# Dscam2 and a 63-residue minibinder: what does each mutation do?

The target is Dscam2, a Down syndrome cell adhesion molecule-like protein from Paraneoptera. Dscam proteins are cell-surface adhesion molecules of the immunoglobulin superfamily, and the chain used here may be a single domain.

Target sequence: MCAGASYDSQGPTFTVEPPPRVDLTNEGGAGVECSGRGNPAPRVEWHQGGGLGGLGQGEAGAGVRTVPGVRHLLDNGSLVFPPFQAAAFRQDIHWGVYRCVLSNSVGVVVSRDVAVRAGELPKAQGDMS

Starting minibinder sequence: HINIMTKKERFERYGVKASEVDRVEEEEVEDKNGKPWTFASVYKKGSEEPIRMLFRPNLKIVN

Predicted complex (target, then binder):
């Protein structure tokens, strides 16, 4: 067992807190890292939220889920938006505010808001193929 | 048993020493089931960005 006082449990802290803004394009996608430490090791969840209500939903399994080919939650806690064809743009996924949430039995911490935005893509007027 | 926690111990649960804290901004929020939480923005000395903690109010906090 570990030595030291109060060594049994500790609430989460961020090792890598996500940036306040992530720009993506359909051609390049993007990845967002989030990680932390604690005892027990914290779970990493991502929440997509308008307002404070999303934070209070923090029961197990309440975070965003992988949508194959569109948004992937990796085992290491990263949220990845793979490249996609322009017609596959999902405004409910590729444009919004996300938050990384670390939780364990001791407590919960929440990252800064992460504005994920598909940049305005150049569009030719009229016929584009 | 009653869980008694000082303000200092509240931060130390997260590895933050009370001596490192500049200020705390708290607000009460509700989850989707109507259960209350305290959302605390804890600003450390020399830091412009807070640590954002969520607490359930069922812990007794003593000064």
């Amino acid at each position: 067992m570990c030595a030291g006082a109060s060594y049994d449990s500790q609430g989460p802290t961020f090792t890598v807190e996500p940036p306040p803004r992530v720009d993506l394009t359909n051609e390049g996608g993007a990845g967002v890292e989030c990680s932390g430490r604690g005892n027990p090791a914290p779970r990493v969840e991502w929440h997509q939220g308008g307002g404070l209500g999303g934070l209070g939903q923090g029961e197990a399994g309440a975070g965003v889920r992988t949508v194959p080919g569109v948004r992937h939650l990796l085992d290491n806690g990263s949220l990845v938006f793979p490249p996609f064809q322009a017609a596959a743009f999902r405004q409910d996924i590729h444009w919004g505010v996300y938050r990384c949430v670390l939780s364990n039995s001791v407590g919960v911490v929440v990252s800064r808001d992460v504005a994920v935005r598909a940049g305005e893509l150049p569009k030719a007027q009229g016929d584009m193929s | 048993h009653i869980n008694i926690m000082t303000k200092k111990e509240r931060f130390e649960r997260y590895g933050v020493k009370a001596s490192e804290v500049d200020r705390v901004e708290e607000e009460e929020v509700e989850d989707k089931n109507g259960k209350p939480w305290t959302f605390a923005s804890v600003y450390k000395k020399g830091s412009e960005e807070p640590i954002r903690m969520l607490f359930r109010p069922n812990l007794k906090i003593v000064n």

The target's site combines strand residues T13, R99 and G107 to V110, a greasy helical patch at L52, L55 and G56, and loops that include G11, P12, E17, Q57 and R112. It offers exposed backbone, nonpolar surface and charges of both signs. The binder meets it with helix 1 and several strands.

Both the structures and the outcomes below are computer predictions, scored by a model and not measured at the bench. Each trial is compared with the baseline, the best design so far.

## Trial 1: R13L

Q: Binder residue 13 sits in helix 1. What happens when its charged arginine becomes a greasy leucine?

A: Predicted binding is greatly reduced, and the baseline stays. R13 makes a backbone-to-backbone H-bond with target G11; with L13 the model finds no dependable placement. A leucine still has a backbone, so that contact alone doesn't explain the result. Loss of the positive charge may matter.

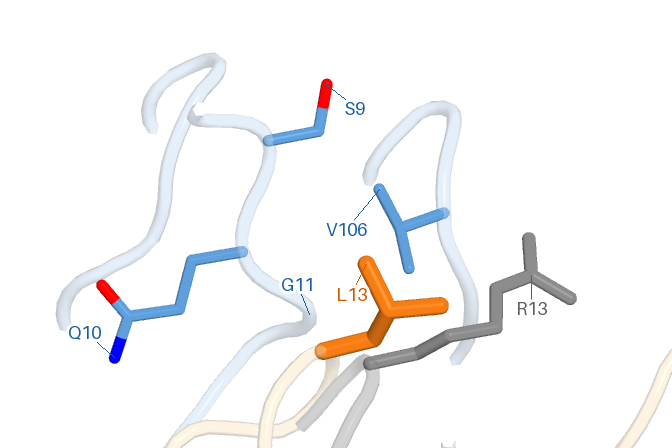
Close-up of R13L, old side chain gray and new one orange, with target residues S9, Q10, G11 and V106 in blue. Dashes in these pictures mark polar contacts in a single prediction; some don't hold up in repeat predictions, and the text doesn't count them.

## Trial 2: E49R, R52Q, L54E

Q: Three mutations fall on the loop at 49 and on strand 4. Can this edge of the binder be repolarized?

A: The modelled interaction becomes far weaker, so the baseline is kept. Beforehand, E49 pairs with target R112 though it sits near the like-charged E17; R52 forms a salt bridge with E17; L54 packs on V108 and V110. The new trio gives no reliable pose. Lost charge pairing and a charge placed on nonpolar surface could both contribute, but the trial can't separate them.

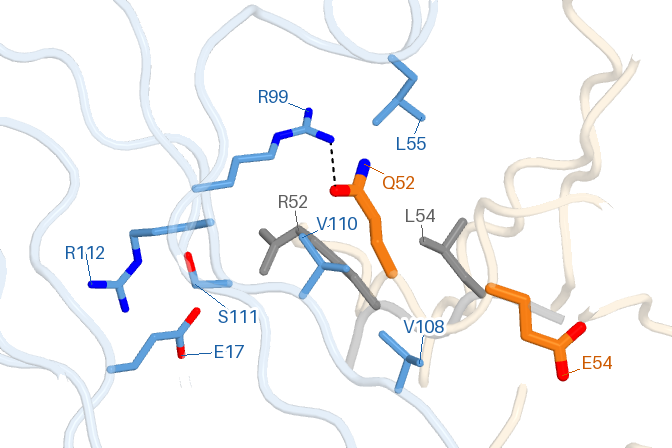
Close-up of R52Q and L54E, with target residues E17, L55, R99, V108, V110, S111 and R112.

## Trial 3: Y14S, E49W

Q: Y14 lies in helix 1 and E49 in a loop. What if the first shrinks to serine while the second becomes a large aromatic?

A: Predicted binding drops severely; neither mutation is carried forward. In the baseline, Y14 covers target G11, P12, G107 and V109, and its side chain H-bonds to the backbone of V108. E49 pairs with R112. No trustworthy pose remains. Serine is too small to replace tyrosine's packing and tryptophan has no charge for R112, so either loss may be to blame.

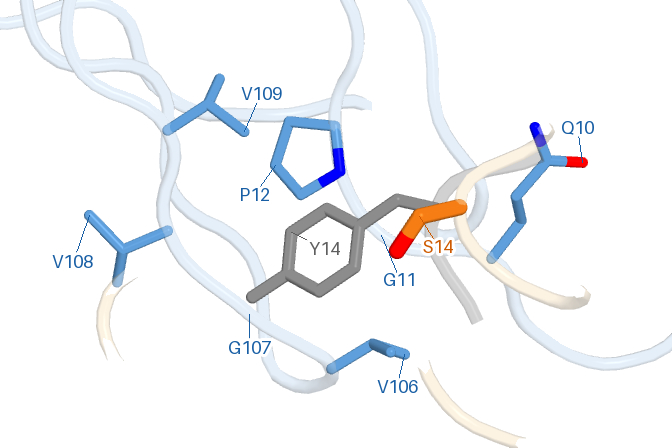
Close-up of Y14S, laid onto the earlier design's pose, with target residues Q10, G11, P12, V106, G107, V108 and V109.

## Trial 4: K32Q, E49L

Q: Two charged loop residues become neutral. Does the interface tolerate it?

A: It doesn't appear to: predicted binding is much reduced, and the baseline stands. K32 packs on target Q57, and E49 pairs with R112. With Q32 and L49 the binder's placement becomes uncertain. Leucine can't form a salt bridge, which may be part of the story, but K32Q isn't tested alone.

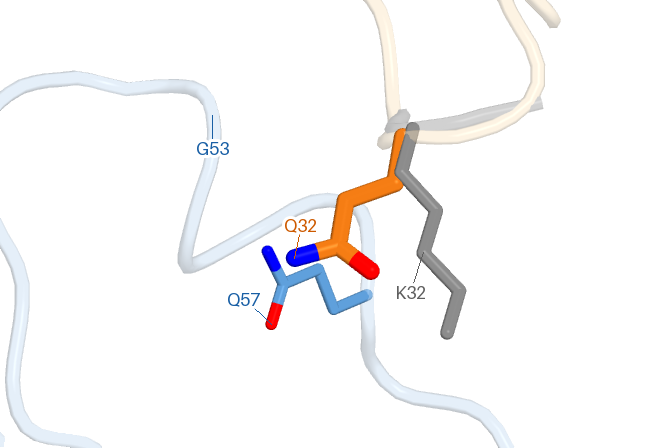
Close-up of K32Q, laid onto the earlier design's pose, with target residues G53 and Q57.

## Trial 5: Y14L, G15N, D31S

Q: Y14 and G15 are neighbors at helix 1, while D31 is on strand 2. What do a leucine, an asparagine and a serine do there together?

A: Predicted binding is essentially unchanged, and the baseline is retained. L14 keeps packing on target G11 and G107 but loses P12, V109 and the H-bond to V108. N15 adds side-chain H-bonds to the backbone of G11 and to T13. Residue 31 makes only marginal contact either way, with Q57 before and G56 after. The new polar contacts may offset the lost packing.

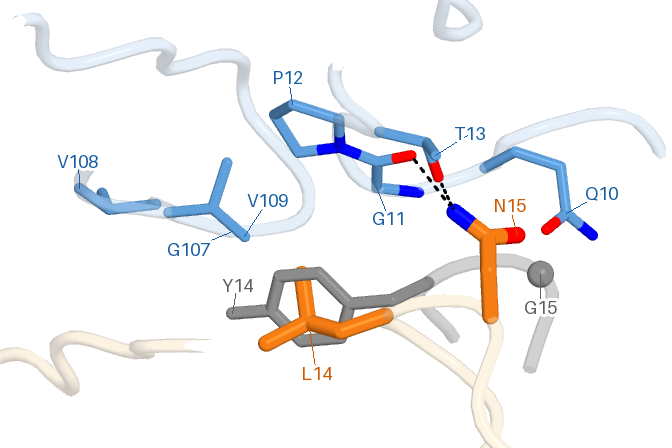
Close-up of Y14L and G15N, with target residues Q10, G11, P12, T13, G107, V108 and V109.

## Trial 6: R52E

Q: What if the strand 4 arginine simply has its charge reversed?

A: The modelled interaction is drastically weaker, and R52 stays in the baseline. It forms a salt bridge with target E17, shares a backbone-to-backbone H-bond with V110, and packs on V110, S111 and R112. E52 leaves no convincing pose. The likely reason is repulsion, since glutamate would face E17 with the same negative charge.

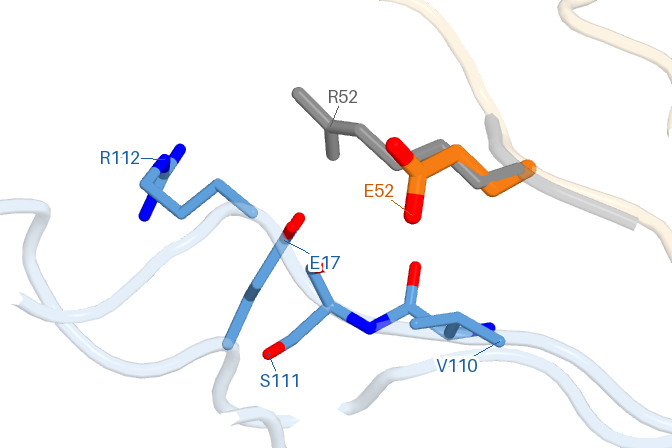
Close-up of R52E, laid onto the earlier design's pose, with target residues E17, V110, S111 and R112.

## Trial 7: R13M, Y14L, E49N

Q: Helix 1 now receives methionine and leucine, and the loop receives asparagine. Does the combination hold?

A: Predicted binding falls steeply, so all three mutations are dropped. The baseline has R13's backbone H-bond to target G11, Y14's packing and H-bond, and E49's salt bridge with R112. The model can't place the new version with confidence. Y14L is tolerated in Trial 5's company, so the loss of charge at 13 and 49 is a plausible, unproven cause.

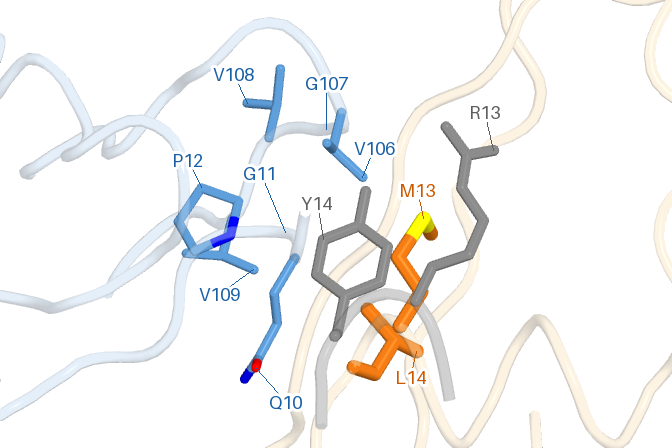
Close-up of Y14L and R13M, laid onto the earlier design's pose, with target residues Q10, G11, P12, V106, G107, V108 and V109.

## Trial 8: E27F, W37Y, R52I

Q: Strands 2, 3 and 4 each take one mutation. Can more hydrophobic surface make up for a missing arginine?

A: Not according to the model: predicted binding is far lower, and the baseline remains. E27 has no steady target contact and W37 only skims G56, whereas R52 pairs with E17 and packs nearby. The altered design has no dependable pose. Isoleucine can't pair with E17, which may weigh most, though the mutations aren't separated.

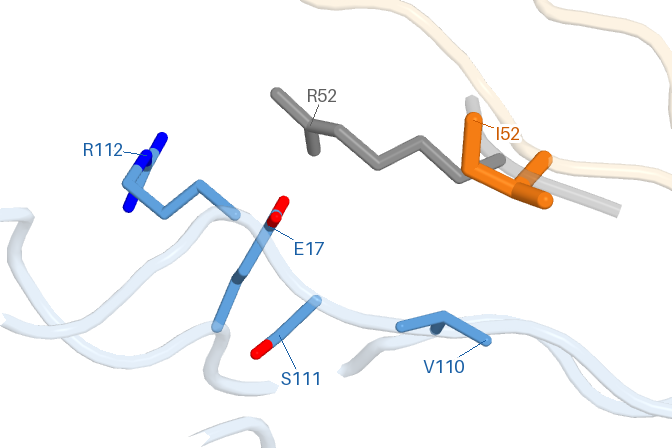
Close-up of R52I, laid onto the earlier design's pose, with target residues E17, V110, S111 and R112.

## Trial 9: E27N, D31Q, K32L

Q: Strand 2 and the loop after it lose three charges at once. What follows?

A: A much weaker modelled interaction follows, and the baseline is unchanged. Of the three, only K32 has a substantial target contact, packing on Q57; D31 lightly touches the same residue, and E27 has no steady partner. The pose is no longer reliable. Such thin contacts don't really explain so large a loss.

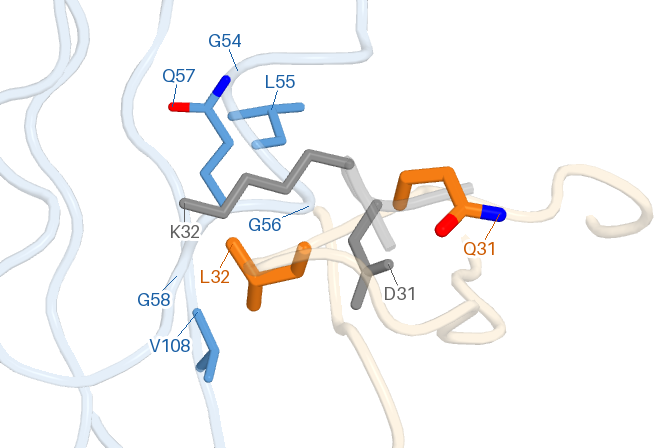
Close-up of K32L and D31Q, laid onto the earlier design's pose, with target residues G54, L55, G56, Q57, G58 and V108.

## Trial 10: R13K

Q: Back in helix 1, what if arginine 13 becomes lysine, another positively charged residue?

A: Predicted binding is about the same, and the baseline keeps R13. The backbone-to-backbone H-bond with target G11 persists, and K13 also packs on V106. Keeping the positive charge may be why this mutation is tolerated when R13L is not.

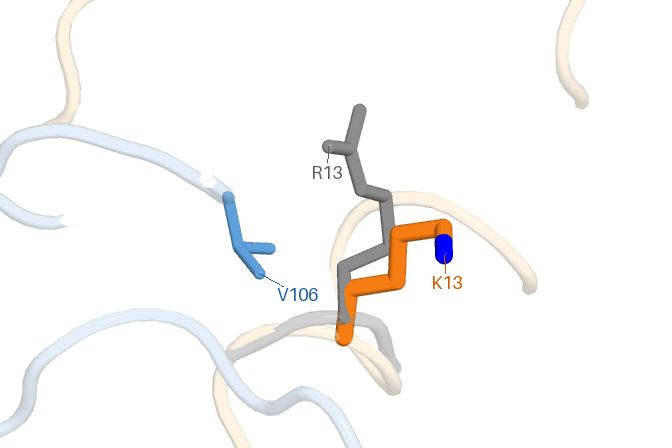
Close-up of R13K, with target residue V106.

## Trial 11: M53I

Q: M53 lies on strand 4 between R52 and L54. Does a branched isoleucine suit it?

A: Yes, predicted binding is improved, and I53 joins the baseline. The residue itself grazes target V108 and V109 both before and after. Elsewhere, E27 now packs on L52 and R56 H-bonds to the backbone of S105; Y14 loses its H-bond to V108, and E49 no longer sits close to E17. Isoleucine generally favors strands, so it may steady this one, but the direct contacts don't show it.

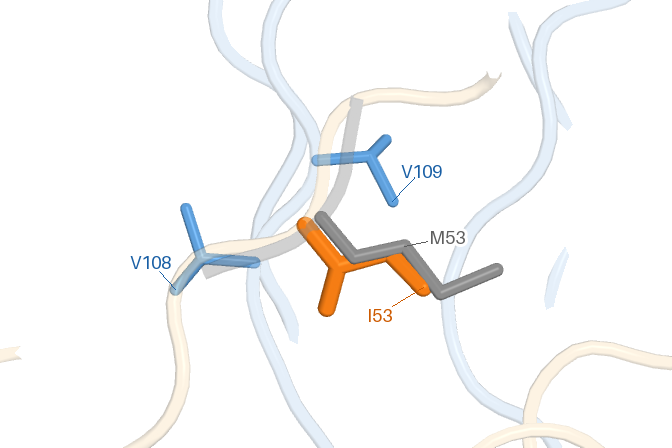
Close-up of M53I, with target residues V108 and V109.

## Trial 12: Y14Q, D31N, R56N

Q: Three polar replacements fall on helix 1, strand 2 and strand 4. Can amides do these jobs?

A: The modelled interaction is far weaker, and the baseline, with I53, stays. Q14 gains an H-bond to the backbone of target V108 but loses Y14's packing on P12 and V109. N31 only brushes G56, where D31 packs, and N56 loses R56's H-bonds to the backbone of S105 and V106. R13 gains a backbone H-bond to Q10, while E49 moves near the like-charged E17. Reduced packing and lost polar contacts may add up, with no single culprit shown.

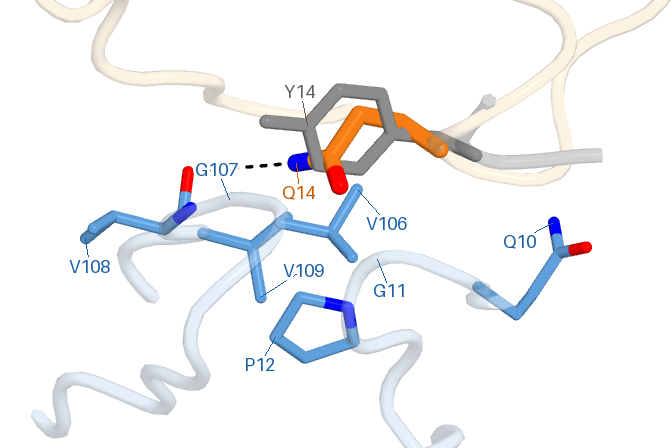
Close-up of Y14Q, with target residues Q10, G11, P12, V106, G107, V108 and V109.

## Trial 13: E49A

Q: What does the loop glutamate contribute by itself?

A: Predicted binding is reduced when it becomes alanine, so E49 stays. The salt bridge with target R112 disappears, and A49 has no steady contact. R56 also loses its H-bond to the backbone of S105. Alanine's lack of charge is the likeliest reason.

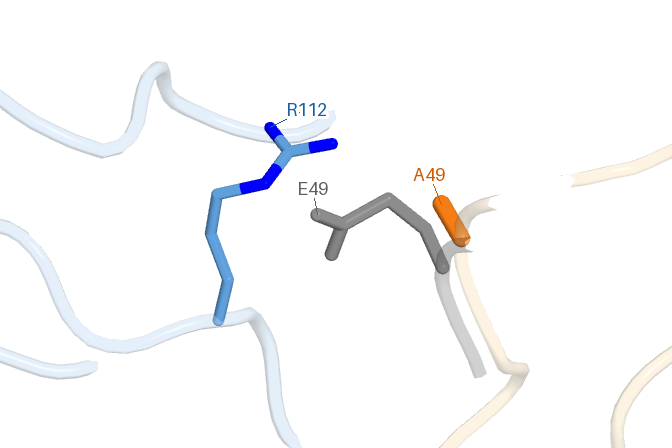
Close-up of E49A, with target residue R112.

## Trial 14: D31S, L54F

Q: On strand 2 aspartate becomes serine, and on strand 4 leucine becomes phenylalanine. Is a larger ring welcome?

A: Together, the two mutations reduce predicted binding, and the baseline is kept. F54 retains the backbone-to-backbone H-bond with target V108 and packs on V108, L55 and G56, but gives up V110. S31 makes only light contact with G56 and Q57, and F39 stops packing on L55. The bulkier ring may disturb its surroundings, though D31S could share the blame.

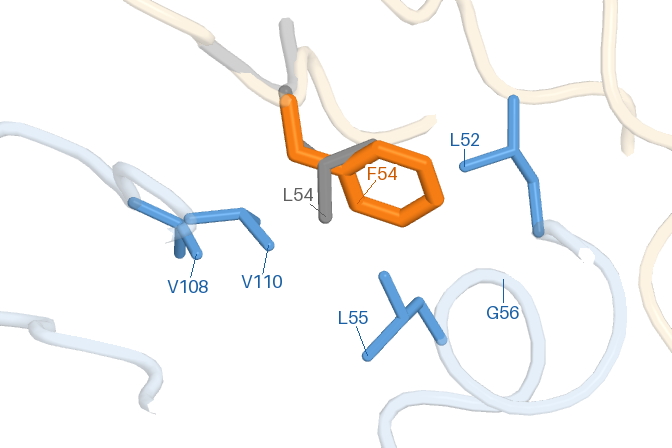
Close-up of L54F, with target residues L52, L55, G56, V108 and V110.

## Trial 15: R10F, V29F, F39L

Q: Helix 1 gains a phenylalanine, while strands 2 and 3 in effect trade a large side chain for a smaller one. Does the rearrangement help?

A: Predicted binding is improved, and all three mutations enter the baseline. F29 packs on target L52 and L55, where V29 reaches only L52. L39 keeps L52 but gives up L55 and V110. Residue 10 has no steady contact in either form. There are costs too: R52 sits near the like-charged R99, and R56 loses its H-bond to S105. Better aromatic cover from F29 may help, but the trio is untested piece by piece.

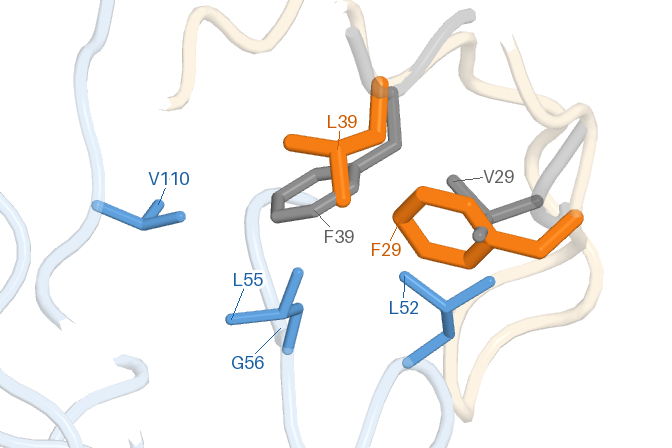
Close-up of F39L and V29F, with target residues L52, L55, G56 and V110.

## Trial 16: R52F

Q: With R99 now close to R52, would an uncharged phenylalanine be better?

A: No, predicted binding is greatly reduced, and R52 remains. It still pairs with target E17, H-bonds through its backbone to V110, and packs on V110, S111 and R112. F52 yields no believable pose. An aromatic ring can't replace the charge facing E17, which probably outweighs any relief near R99.

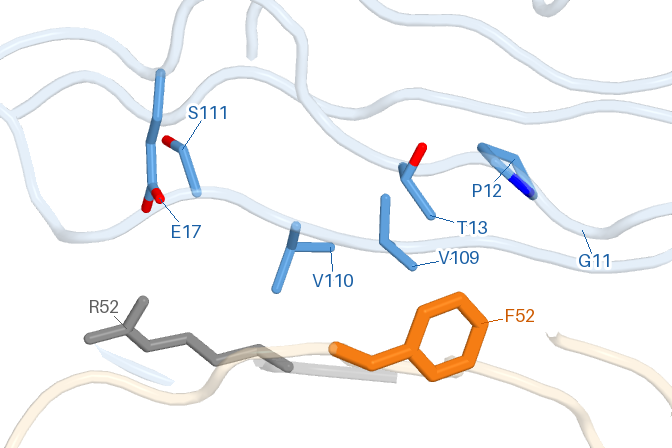
Close-up of R52F, laid onto the earlier design's pose, with target residues G11, P12, T13, E17, V109, V110 and S111.

## Trial 17: R52W

Q: Would the still larger tryptophan fare differently at the same position?

A: The modelled interaction is again far weaker, and the baseline holds. The same R52 contacts are at stake, and W52 leaves the model without a firm placement. Size and aromaticity don't appear to substitute for positive charge opposite E17.

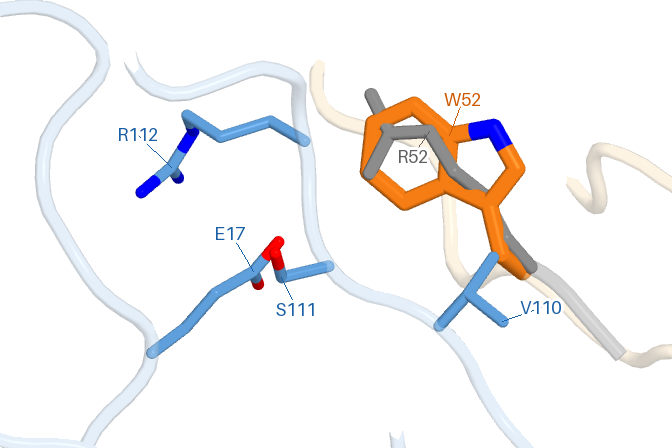
Close-up of R52W, laid onto the earlier design's pose, with target residues E17, V110, S111 and R112.

## Trial 18: P57S, I61L

Q: These mutations near the binder's C-terminal end touch nothing on the target. Can they matter?

A: Predicted binding is improved, and both are carried forward. Neither residue has a steady target contact before or after. The gains lie elsewhere: K32 forms a backbone-to-backbone H-bond with target G56 and packs on Q57, while K35 makes a salt bridge with E59. An indirect effect on the fold is possible, but the contacts don't show how it would arise.

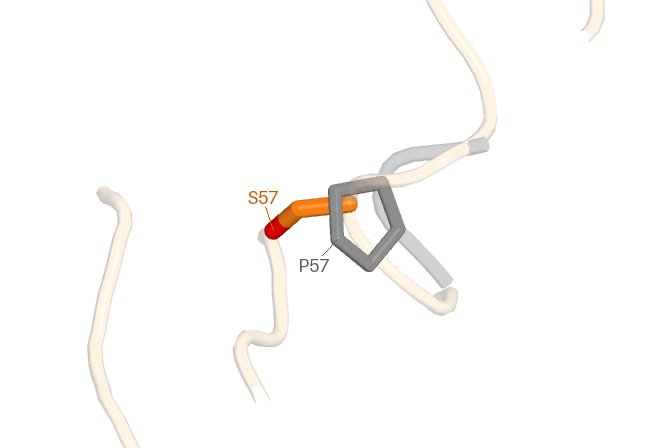
Close-up of P57S, with no target residue close enough to be drawn.

## Trial 19: R52M, L54I

Q: Strand 4 takes two nonpolar mutations, methionine at 52 and isoleucine at 54. Does it keep its grip?

A: Predicted binding is severely reduced, and the baseline is left as it was. R52's salt bridge with target E17 and L54's packing on V108 and V110 are the contacts at risk, and no secure pose is found. Methionine's lack of charge fits the pattern at 52; L54I can't be judged separately.

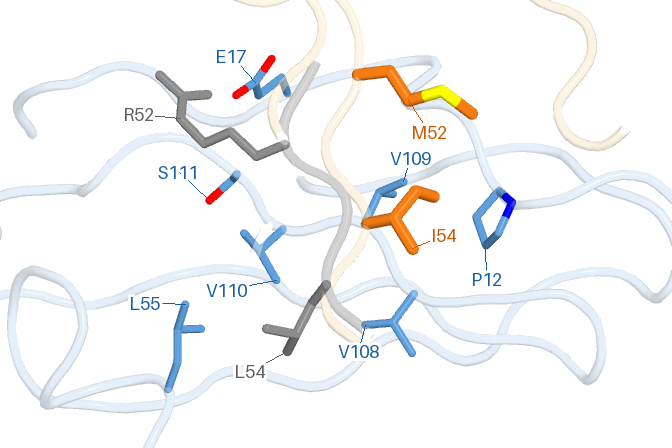
Close-up of R52M and L54I, laid onto the earlier design's pose, with target residues P12, E17, L55, V108, V109, V110 and S111.

## The overall best design

The best design is the one reached in Trial 18, carrying R10F, V29F, F39L, M53I, P57S and I61L. Its predicted binding is far better than the starting design's, and the model places it with confidence.

Final minibinder sequence: HINIMTKKEFFERYGVKASEVDRVEEEEFEDKNGKPWTLASVYKKGSEEPIRILFRSNLKLVN

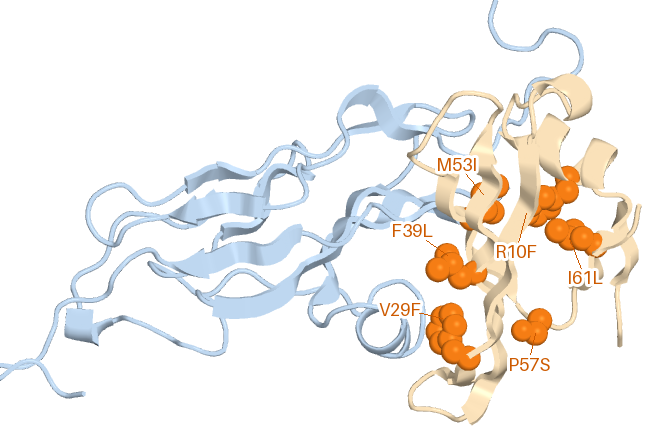
The whole final complex, target pale blue and binder pale orange, with the side chains that differ from the start shown as orange spheres.

## What this target wants from a binder

The predictions favor, above all, an arginine at binder position 52, facing target E17. Every replacement tried there, whether acidic, amide, aliphatic or aromatic, goes with a large loss, and three of them are tested alone. Lysine is untried.

At 49 they favor a negative charge for target R112: alanine alone weakens the modelled interaction. At 13 they favor a positive charge, since lysine is tolerated and leucine is not, although the contacts only partly show why.

Over target L52 and L55, nonpolar side chains look suitable, with phenylalanine at 29 and leucine at 39, a pairing tested only together and alongside R10F. Leucine at 54 suits V108 and V110; its replacements all do worse, but always in company. At 14, tyrosine packs broadly; leucine can pass in one combination, while serine and glutamine appear only in losing ones.

Lysines at 32 and 35 have plausible roles near Q57 and E59, though neither is isolated. Isoleucine at 53 helps with little direct contact, and P57S with I61L helps with none, so residues away from the interface deserve attention too. What the predictions advise against most clearly is removing the charge at 52, and trading away charges at 13 or 49 for greasy surface.